# Mutating a nanobody against SufU

The starting design is a 116-residue nanobody that sits with CDR2 against a helix of its target and CDR3 along a strand. The target is SufU, a zinc-dependent sulfurtransferase from Alphaproteobacteria. All structures and effects on binding are computed, not measured.

Target: MDAAALYQKQILALAREARASKRLDEPMHTASARNPTCGDRVTVDLNTDDDGRISAMGAKVEGCALCEAATGLMLTTMAGQRLSDTARFQDEITDWLEGKSDDTAIDGQDSFIPVKSFSARHGCVTLPFRALGKAAPKE

Starting design: EVQLVESGGGLVQAGGSLRLSCAASGSISSNVSMGWYRQAPGKQRVVVASILSGGATLYSNSVKGRFTISRDNAKNTVYLQMNSLKPEDTAVYYCWLMEGSGEFYWGQGTQVTVSS

Predicted starting complex, target first:
Amino acid sequence: MDAAALYQKQILALAREARASKRLDEPMHTASARNPTCGDRVTVDLNTDDDGRISAMGAKVEGCALCEAATGLMLTTMAGQRLSDTARFQDEITDWLEGKSDDTAIDGQDSFIPVKSFSARHGCVTLPFRALGKAAPKE
Amino acid sequence: EVQLVESGGGLVQAGGSLRLSCAASGSISSNVSMGWYRQAPGKQRVVVASILSGGATLYSNSVKGRFTISRDNAKNTVYLQMNSLKPEDTAVYYCWLMEGSGEFYWGQGTQVTVSS
Repeated sequence: MDAAALYQKQILALAREARASKRLDEPMHTASARNPTCGDRVTVDLNTDDDGRISAMGAKVEGCALCEAATGLMLTTMAGQRLSDTARFQDEITDWLEGKSDDTAIDGQDSFIPVKSFSARHGCVTLPFRALGKAAPKE
Repeated sequence: EVQLVESGGGLVQAGGSLRLSCAASGSISSNVSMGWYRQAPGKQRVVVASILSGGATLYSNSVKGRFTISRDNAKNTVYLQMNSLKPEDTAVYYCWLMEGSGEFYWGQGTQVTVSS
């Protein structure tokens, strides 16, 4: 099995999830984040249930395939998570990309291992989680 | 309106196996993502296995090589084959589904207990 082909296949599959996503009608929470280096933008919509858990998500990505793939990872891993618990992901993923931590925060995050050595692309991976952090109200 | 019902949980000794099933019913579109998350006592919910709408599978590092997710599209059923179980796998396992609209659904969960 070609490991590089596996990573490419997983990245493409995650990007497809993001491209298939639609903005929510009248979302309870919405926010956008922009990568100032390249101009990529992610908008995240979400609804929560009575327990504060994410019950629906939508996104729009204007950016590269890595930004799309990171958005797909967000969309497919946030089911049932408390919105208040998601604010930490931006910093945890950033630390992992920079090599400050070996711990992954989200299942499937290791699809982005090749990006760790390309610091100029770290912002592509963190962007959807930056938008998610903005959408999460502080307690 | 989608309903998910998990089954197959139970008590098993370390090194053993279990197979979880999750039947989805209701108005389900043809291109959904499904998966499993688990919640151990006092811990946050974590997704452990996913099968994306296009068929690609993702696993957490803690279960890679031990767990296998599969789907029977004709039955709208997703399975989790759990081999080489460890006490750390003890949790309530929930099936989840993401509709094309962006809505998430999850079941009531099934308890898996792995004794040392």

Numbering is sequential along each chain, not by antibody convention. Residues belong to the binder unless marked as the target's.

In CDR2, Leu52 and Leu58 rest on the helix, while Ser53 hydrogen-bonds to target Glu17. In CDR3, Gly102 and Phe104 form backbone hydrogen bonds with target Met57 and Ser55 respectively, and Phe104 nestles between that strand and target Ala79. Each trial mutates the incumbent, the best design so far.

## Asparagine in place of Leu58, lysine in place of Ser101, arginine in place of Gly102

The predicted interface is far worse than the starting design's. No reliable pose emerges, so contacts cannot show whether the lost leucine or the added positive charges are responsible.

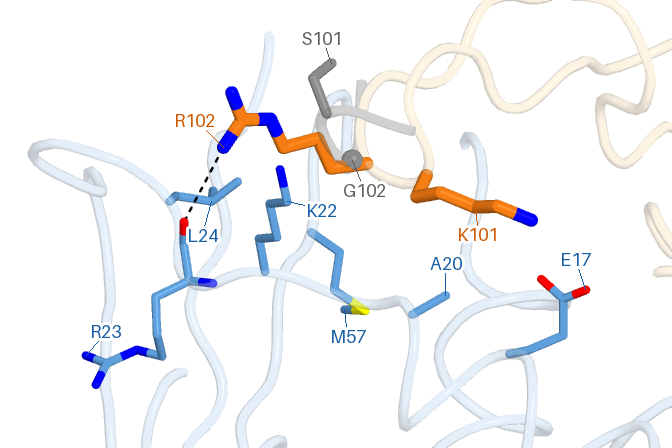
Arg102 and Lys101 (new side chains orange, old gray) near target Lys22, Arg23 and Met57 (blue). Dashes in these pictures mark polar contacts in a single prediction; a bond that most other predictions lack is treated as absent in the text.

## Valine in place of Ala56

Predicted recognition of the target is better, and this variant becomes the incumbent. Alanine only grazes target Ala13, whereas valine reaches target Lys9, Gln10 and Ala13. Leu52 also gains contact with target Leu14. The two extra methyl groups probably fill space against the helix.

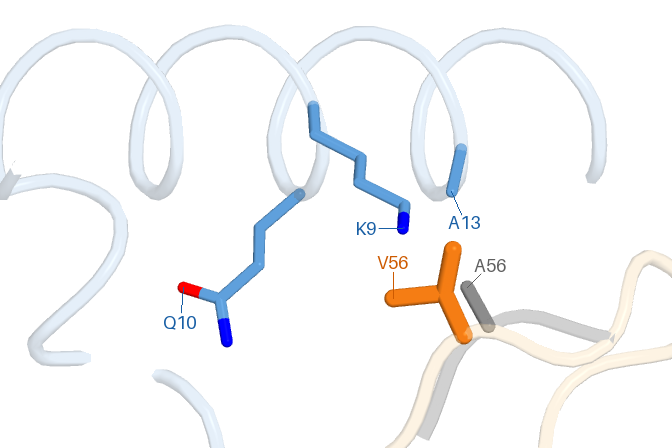
Valine in place of Ala56, with target Lys9, Gln10 and Ala13.

## Arginine in place of Ser53, lysine in place of Gly54, threonine in place of Gly102

When these mutations are modeled, the complex is destabilized. Arg53 trades serine's hydrogen bonds to target Glu17 for a salt bridge, Lys54 meets target Arg16, and Thr102 keeps the backbone bond while adding packing. Elsewhere, contacts with target Leu14 and Leu75 are lost. The salt bridge may not repay these losses.

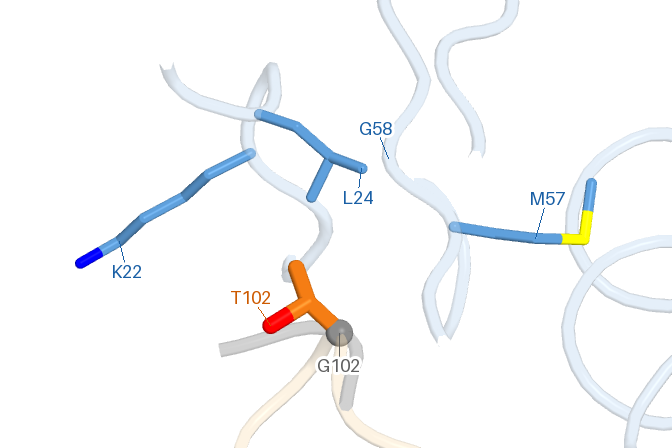
Threonine in place of Gly102, with target Leu24 and Met57.

## Leucine in place of Val32, threonine in place of Ser101, tyrosine in place of Phe104

The computed interface is better than the incumbent's, and all three mutations carry forward. Tyr104 keeps phenylalanine's contacts and adds a hydrogen bond to the backbone of target Leu75. Positions 32 and 101 have little or no contact before or after, so the hydroxyl is a plausible cause, though it is not tested alone.

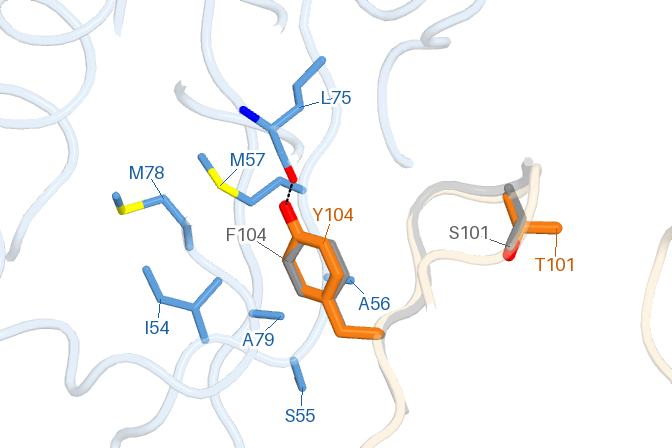
The new Tyr104 and Thr101, with target Ser55, Leu75 and Ala79.

## Alanine in place of Val56, phenylalanine in place of both Met98 and Tyr104

Predicted recognition is far poorer. The two reversions give up valine's helix packing and tyrosine's extra hydrogen bond, which probably explains part of the drop. Phe98 touches target Leu75 as methionine does, and its share is unclear.

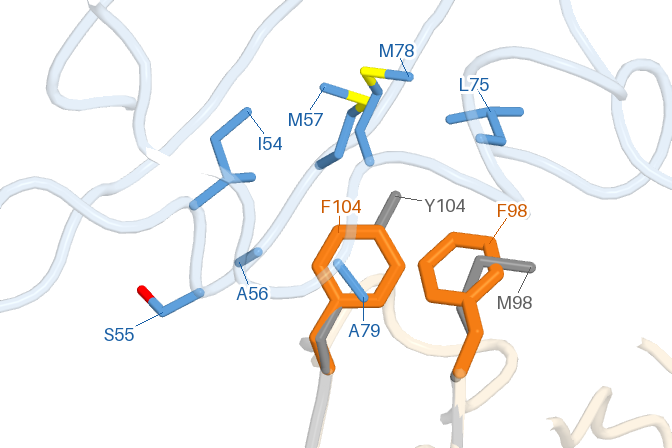
The new Phe104 and Phe98, with target Met57, Leu75 and Met78.

## Valine in place of both Ser50 and Leu52, methionine in place of Val56

The modeled complex is less stable. Leu52 lies against target Ala13, Leu14, Glu17 and Thr76, a patch the shorter valine hardly reaches, which may explain the loss. Met56 exchanges target Lys9 for target Leu14, and position 50 stays marginal.

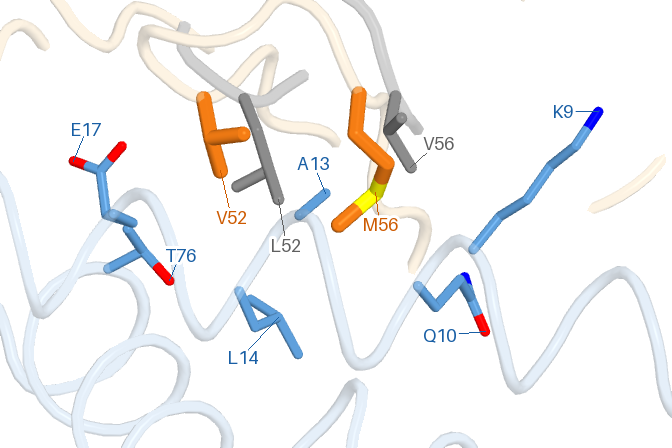
The new Met56 and Val52, with target Ala13, Leu14 and Glu17.

## Tyrosine in place of Met98

The predicted interface is about equal to the incumbent's, so methionine stays. Tyr98 still contacts target Leu75 and adds a hydrogen bond to the backbone of target Met57. That bond brings no clear gain, perhaps because polar groups must shed water to pair.

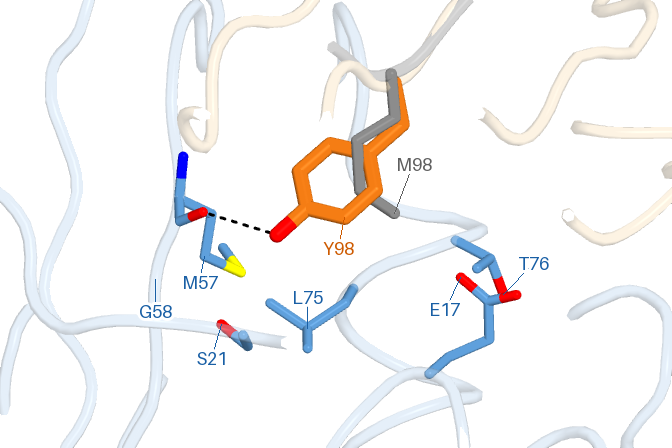
Tyrosine in place of Met98, with target Met57 and Leu75.

## Phenylalanine in place of Leu58

Recognition is predicted to be poorer. Like leucine, the ring lies on target Gln10 and Leu14, but framework residues Gln44, Arg45 and Trp106 lose contacts. The added bulk may shift how the nanobody sits.

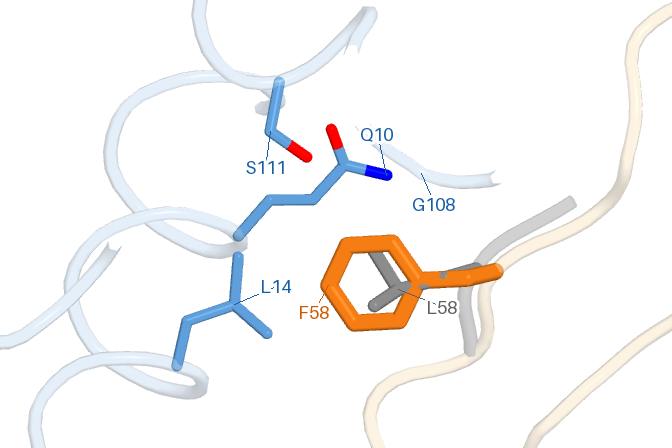
Phenylalanine in place of Leu58, with target Gln10 and Leu14.

## Valine in place of Ser53, asparagine in place of Gly54, lysine in place of Tyr104

In the model, the complex is greatly destabilized and has no dependable pose. Valine lacks a hydroxyl for target Glu17, and lysine brings charge to tyrosine's largely nonpolar site. Either could be costly.

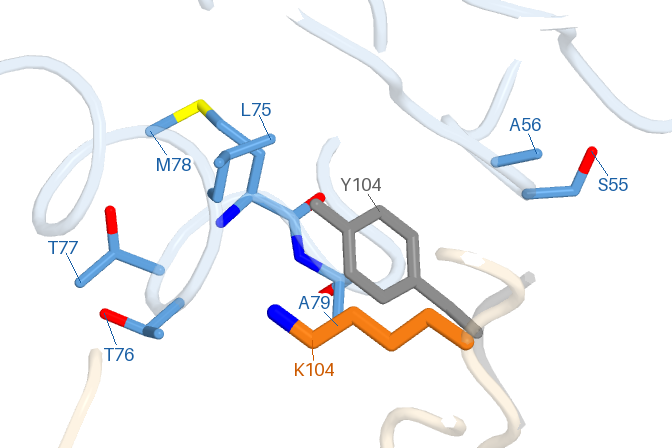
Lysine in place of Tyr104, laid onto the earlier pose beside target Leu75 and Ala79.

## Tyrosine in place of Ser53, phenylalanine in place of Met98, glutamate in place of Tyr104

The computed interface is far worse than the incumbent's. The binder's placement is uncertain, leaving no contacts to compare. Burying a carboxylate at position 104 is a plausible problem, as is crowding at position 53.

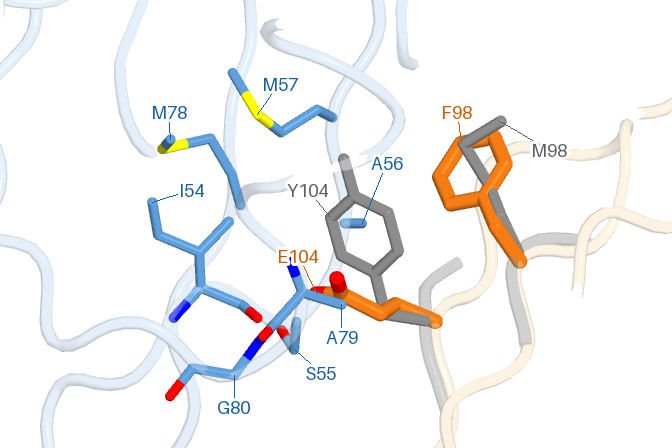
The new Glu104 and Phe98, laid onto the earlier pose beside target Met57 and Ala79.

## Isoleucine in place of Leu52, methionine in place of Leu58, proline in place of Tyr104

Predicted recognition is much poorer, and no convincing arrangement appears. Proline lacks both an aromatic ring and a backbone NH, so it may disrupt packing and the pairing with target Ser55. The CDR2 mutations could also contribute.

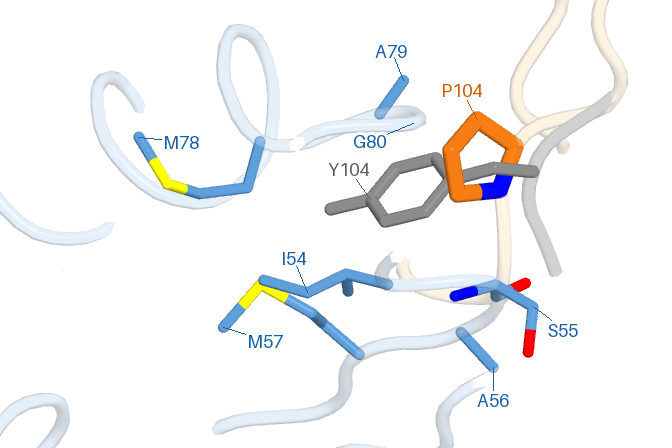
Proline in place of Tyr104, laid onto the earlier pose beside target Ser55 and Ala79.

## Lysine in place of Met98, aspartate in place of Glu99, tryptophan in place of Tyr104

Modeled together, these mutations strongly destabilize the complex. Trp104 keeps the backbone pairing but loses packing with target Ile54 and Met57 and the hydrogen bond to target Leu75. Lys98 only skims that leucine, and position 99 remains off the interface. Tryptophan may be too large here, and lysine too polar.

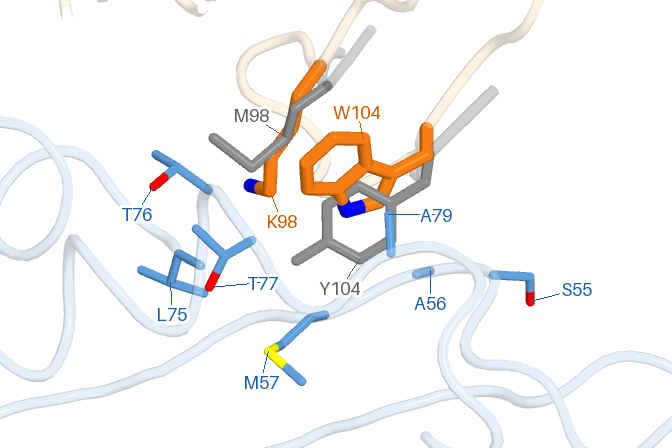
The new Trp104 and Lys98, with target Ser55, Met57 and Leu75.

## Glutamine in place of Trp96

The predicted interface is far worse than the incumbent's. Tryptophan covers target Thr76 and Ala79, while glutamine reaches only the alanine. Framework contacts rearrange too, with Tyr37 engaging both residues, but apparently this cannot replace the broad indole ring.

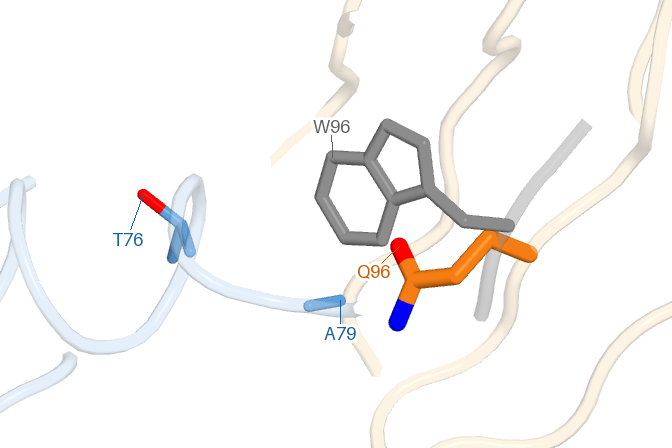
Glutamine in place of Trp96, with target Thr76 and Ala79.

## Valine in place of Met34, serine in place of Gly54, tyrosine in place of Met98

Predicted recognition is better, making this variant the incumbent. Ser54 gains contact with target Arg16, and Tyr98 again bonds to the backbone of target Met57. Position 34 stays off the interface. Since Tyr98 alone is about neutral, the gain probably involves Ser54, an internal effect of Val34, or the combination.

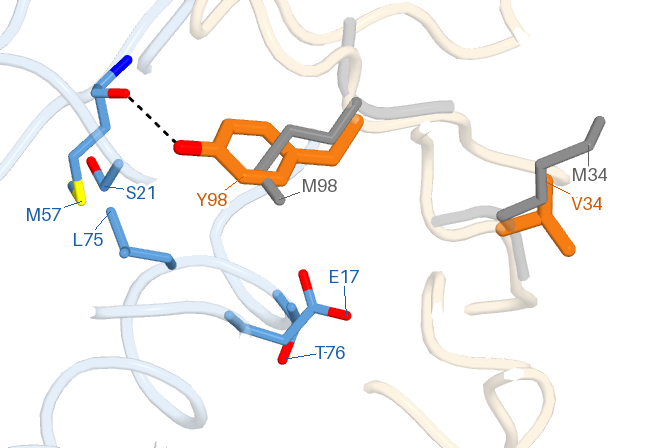
The new Tyr98 and Val34, with target Met57 and Leu75.

## Tyrosine in place of Ser50, methionine in place of Val56, leucine in place of Tyr104

The modeled complex is far less stable. Tyr50 adds contacts with target Thr76, Thr77 and Asp107, and Met56 with target Gln10. However, Leu104 loses target Met57, Leu75 and Met78, along with the hydroxyl's hydrogen bond. The new contacts seem unable to compensate for an underfilled site.

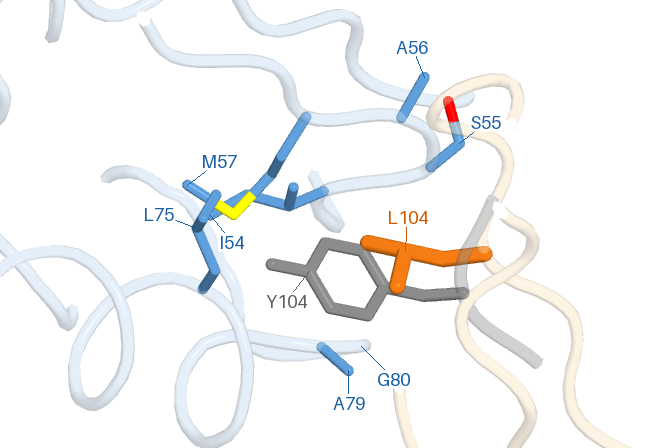
Leucine in place of Tyr104, with target Ser55, Met57 and Leu75.

## Phenylalanine in place of Gly102

The computed interface is far worse than the incumbent's. Phe102 retains the backbone bond and reaches target Ser21 and Leu75, while Tyr104 loses packing against target Leu75 and Met78. The new ring may crowd the tyrosine or strain a loop that suits glycine.

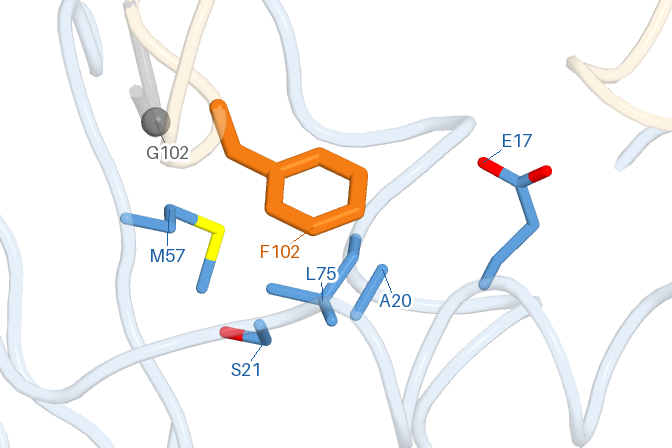
Phenylalanine in place of Gly102, with target Ser21, Met57 and Leu75.

## Aspartate in place of Ser50, tyrosine in place of Val56, isoleucine in place of Tyr59

Predicted recognition is far poorer, with no trustworthy pose to explain it. Of the replaced residues, only Val56 steadily contacts the target. Tyrosine may be too bulky there, or Asp50 may repel target Asp107.

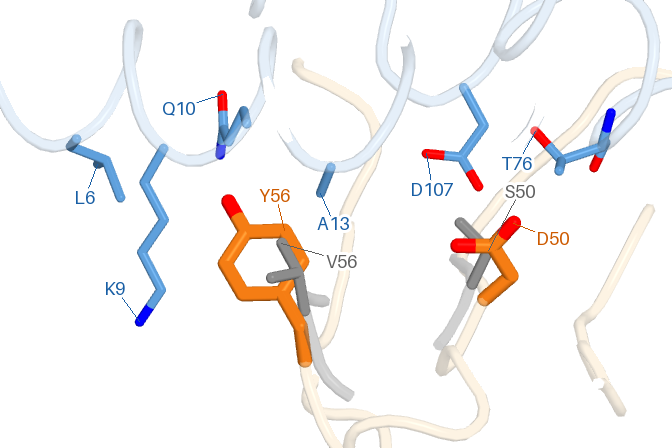
The new Tyr56 and Asp50, laid onto the earlier pose beside target Lys9, Ala13 and Asp107.

## The final design

The best design carries Leu32, Val34, Ser54, Val56, Tyr98, Thr101 and Tyr104. Its interface is confidently predicted and ranks far above the starting design's.

Final sequence: EVQLVESGGGLVQAGGSLRLSCAASGSISSNLSVGWYRQAPGKQRVVVASILSSGVTLYSNSVKGRFTISRDNAKNTVYLQMNSLKPEDTAVYYCWLYEGTGEYYWGQGTQVTVSS

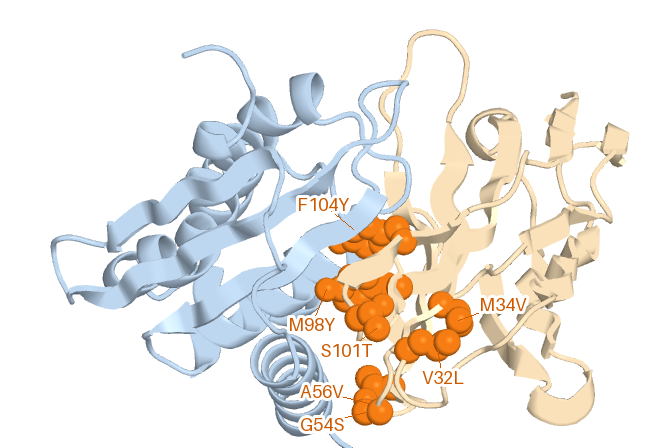
The final complex, with the target pale blue, the binder pale orange and the mutated side chains as orange spheres.

## What this target wants from a binder

Along the target's strand, the predictions favor backbone pairing through positions 102 and 104, with glycine at the first and tyrosine at the second, where the ring packs and the hydroxyl reaches target Leu75. Nearby, they favor tryptophan at 96 and accept methionine or tyrosine at 98.

Against the helix, they favor moderately sized aliphatic side chains (Leu52, Val56 and Leu58), with small polar Ser53 and Ser54 facing target Glu17 and Arg16. Framework residues, including Arg45 and Trp106, complete the interface around target Gly80.

The clearest things to avoid, each tested alone, are phenylalanine at 58 or 102 and glutamine at 96. Every variant replacing Tyr104 is also predicted to be far worse, though each carries other mutations. Extra contacts, bulk or charge do not by themselves improve the predicted fit.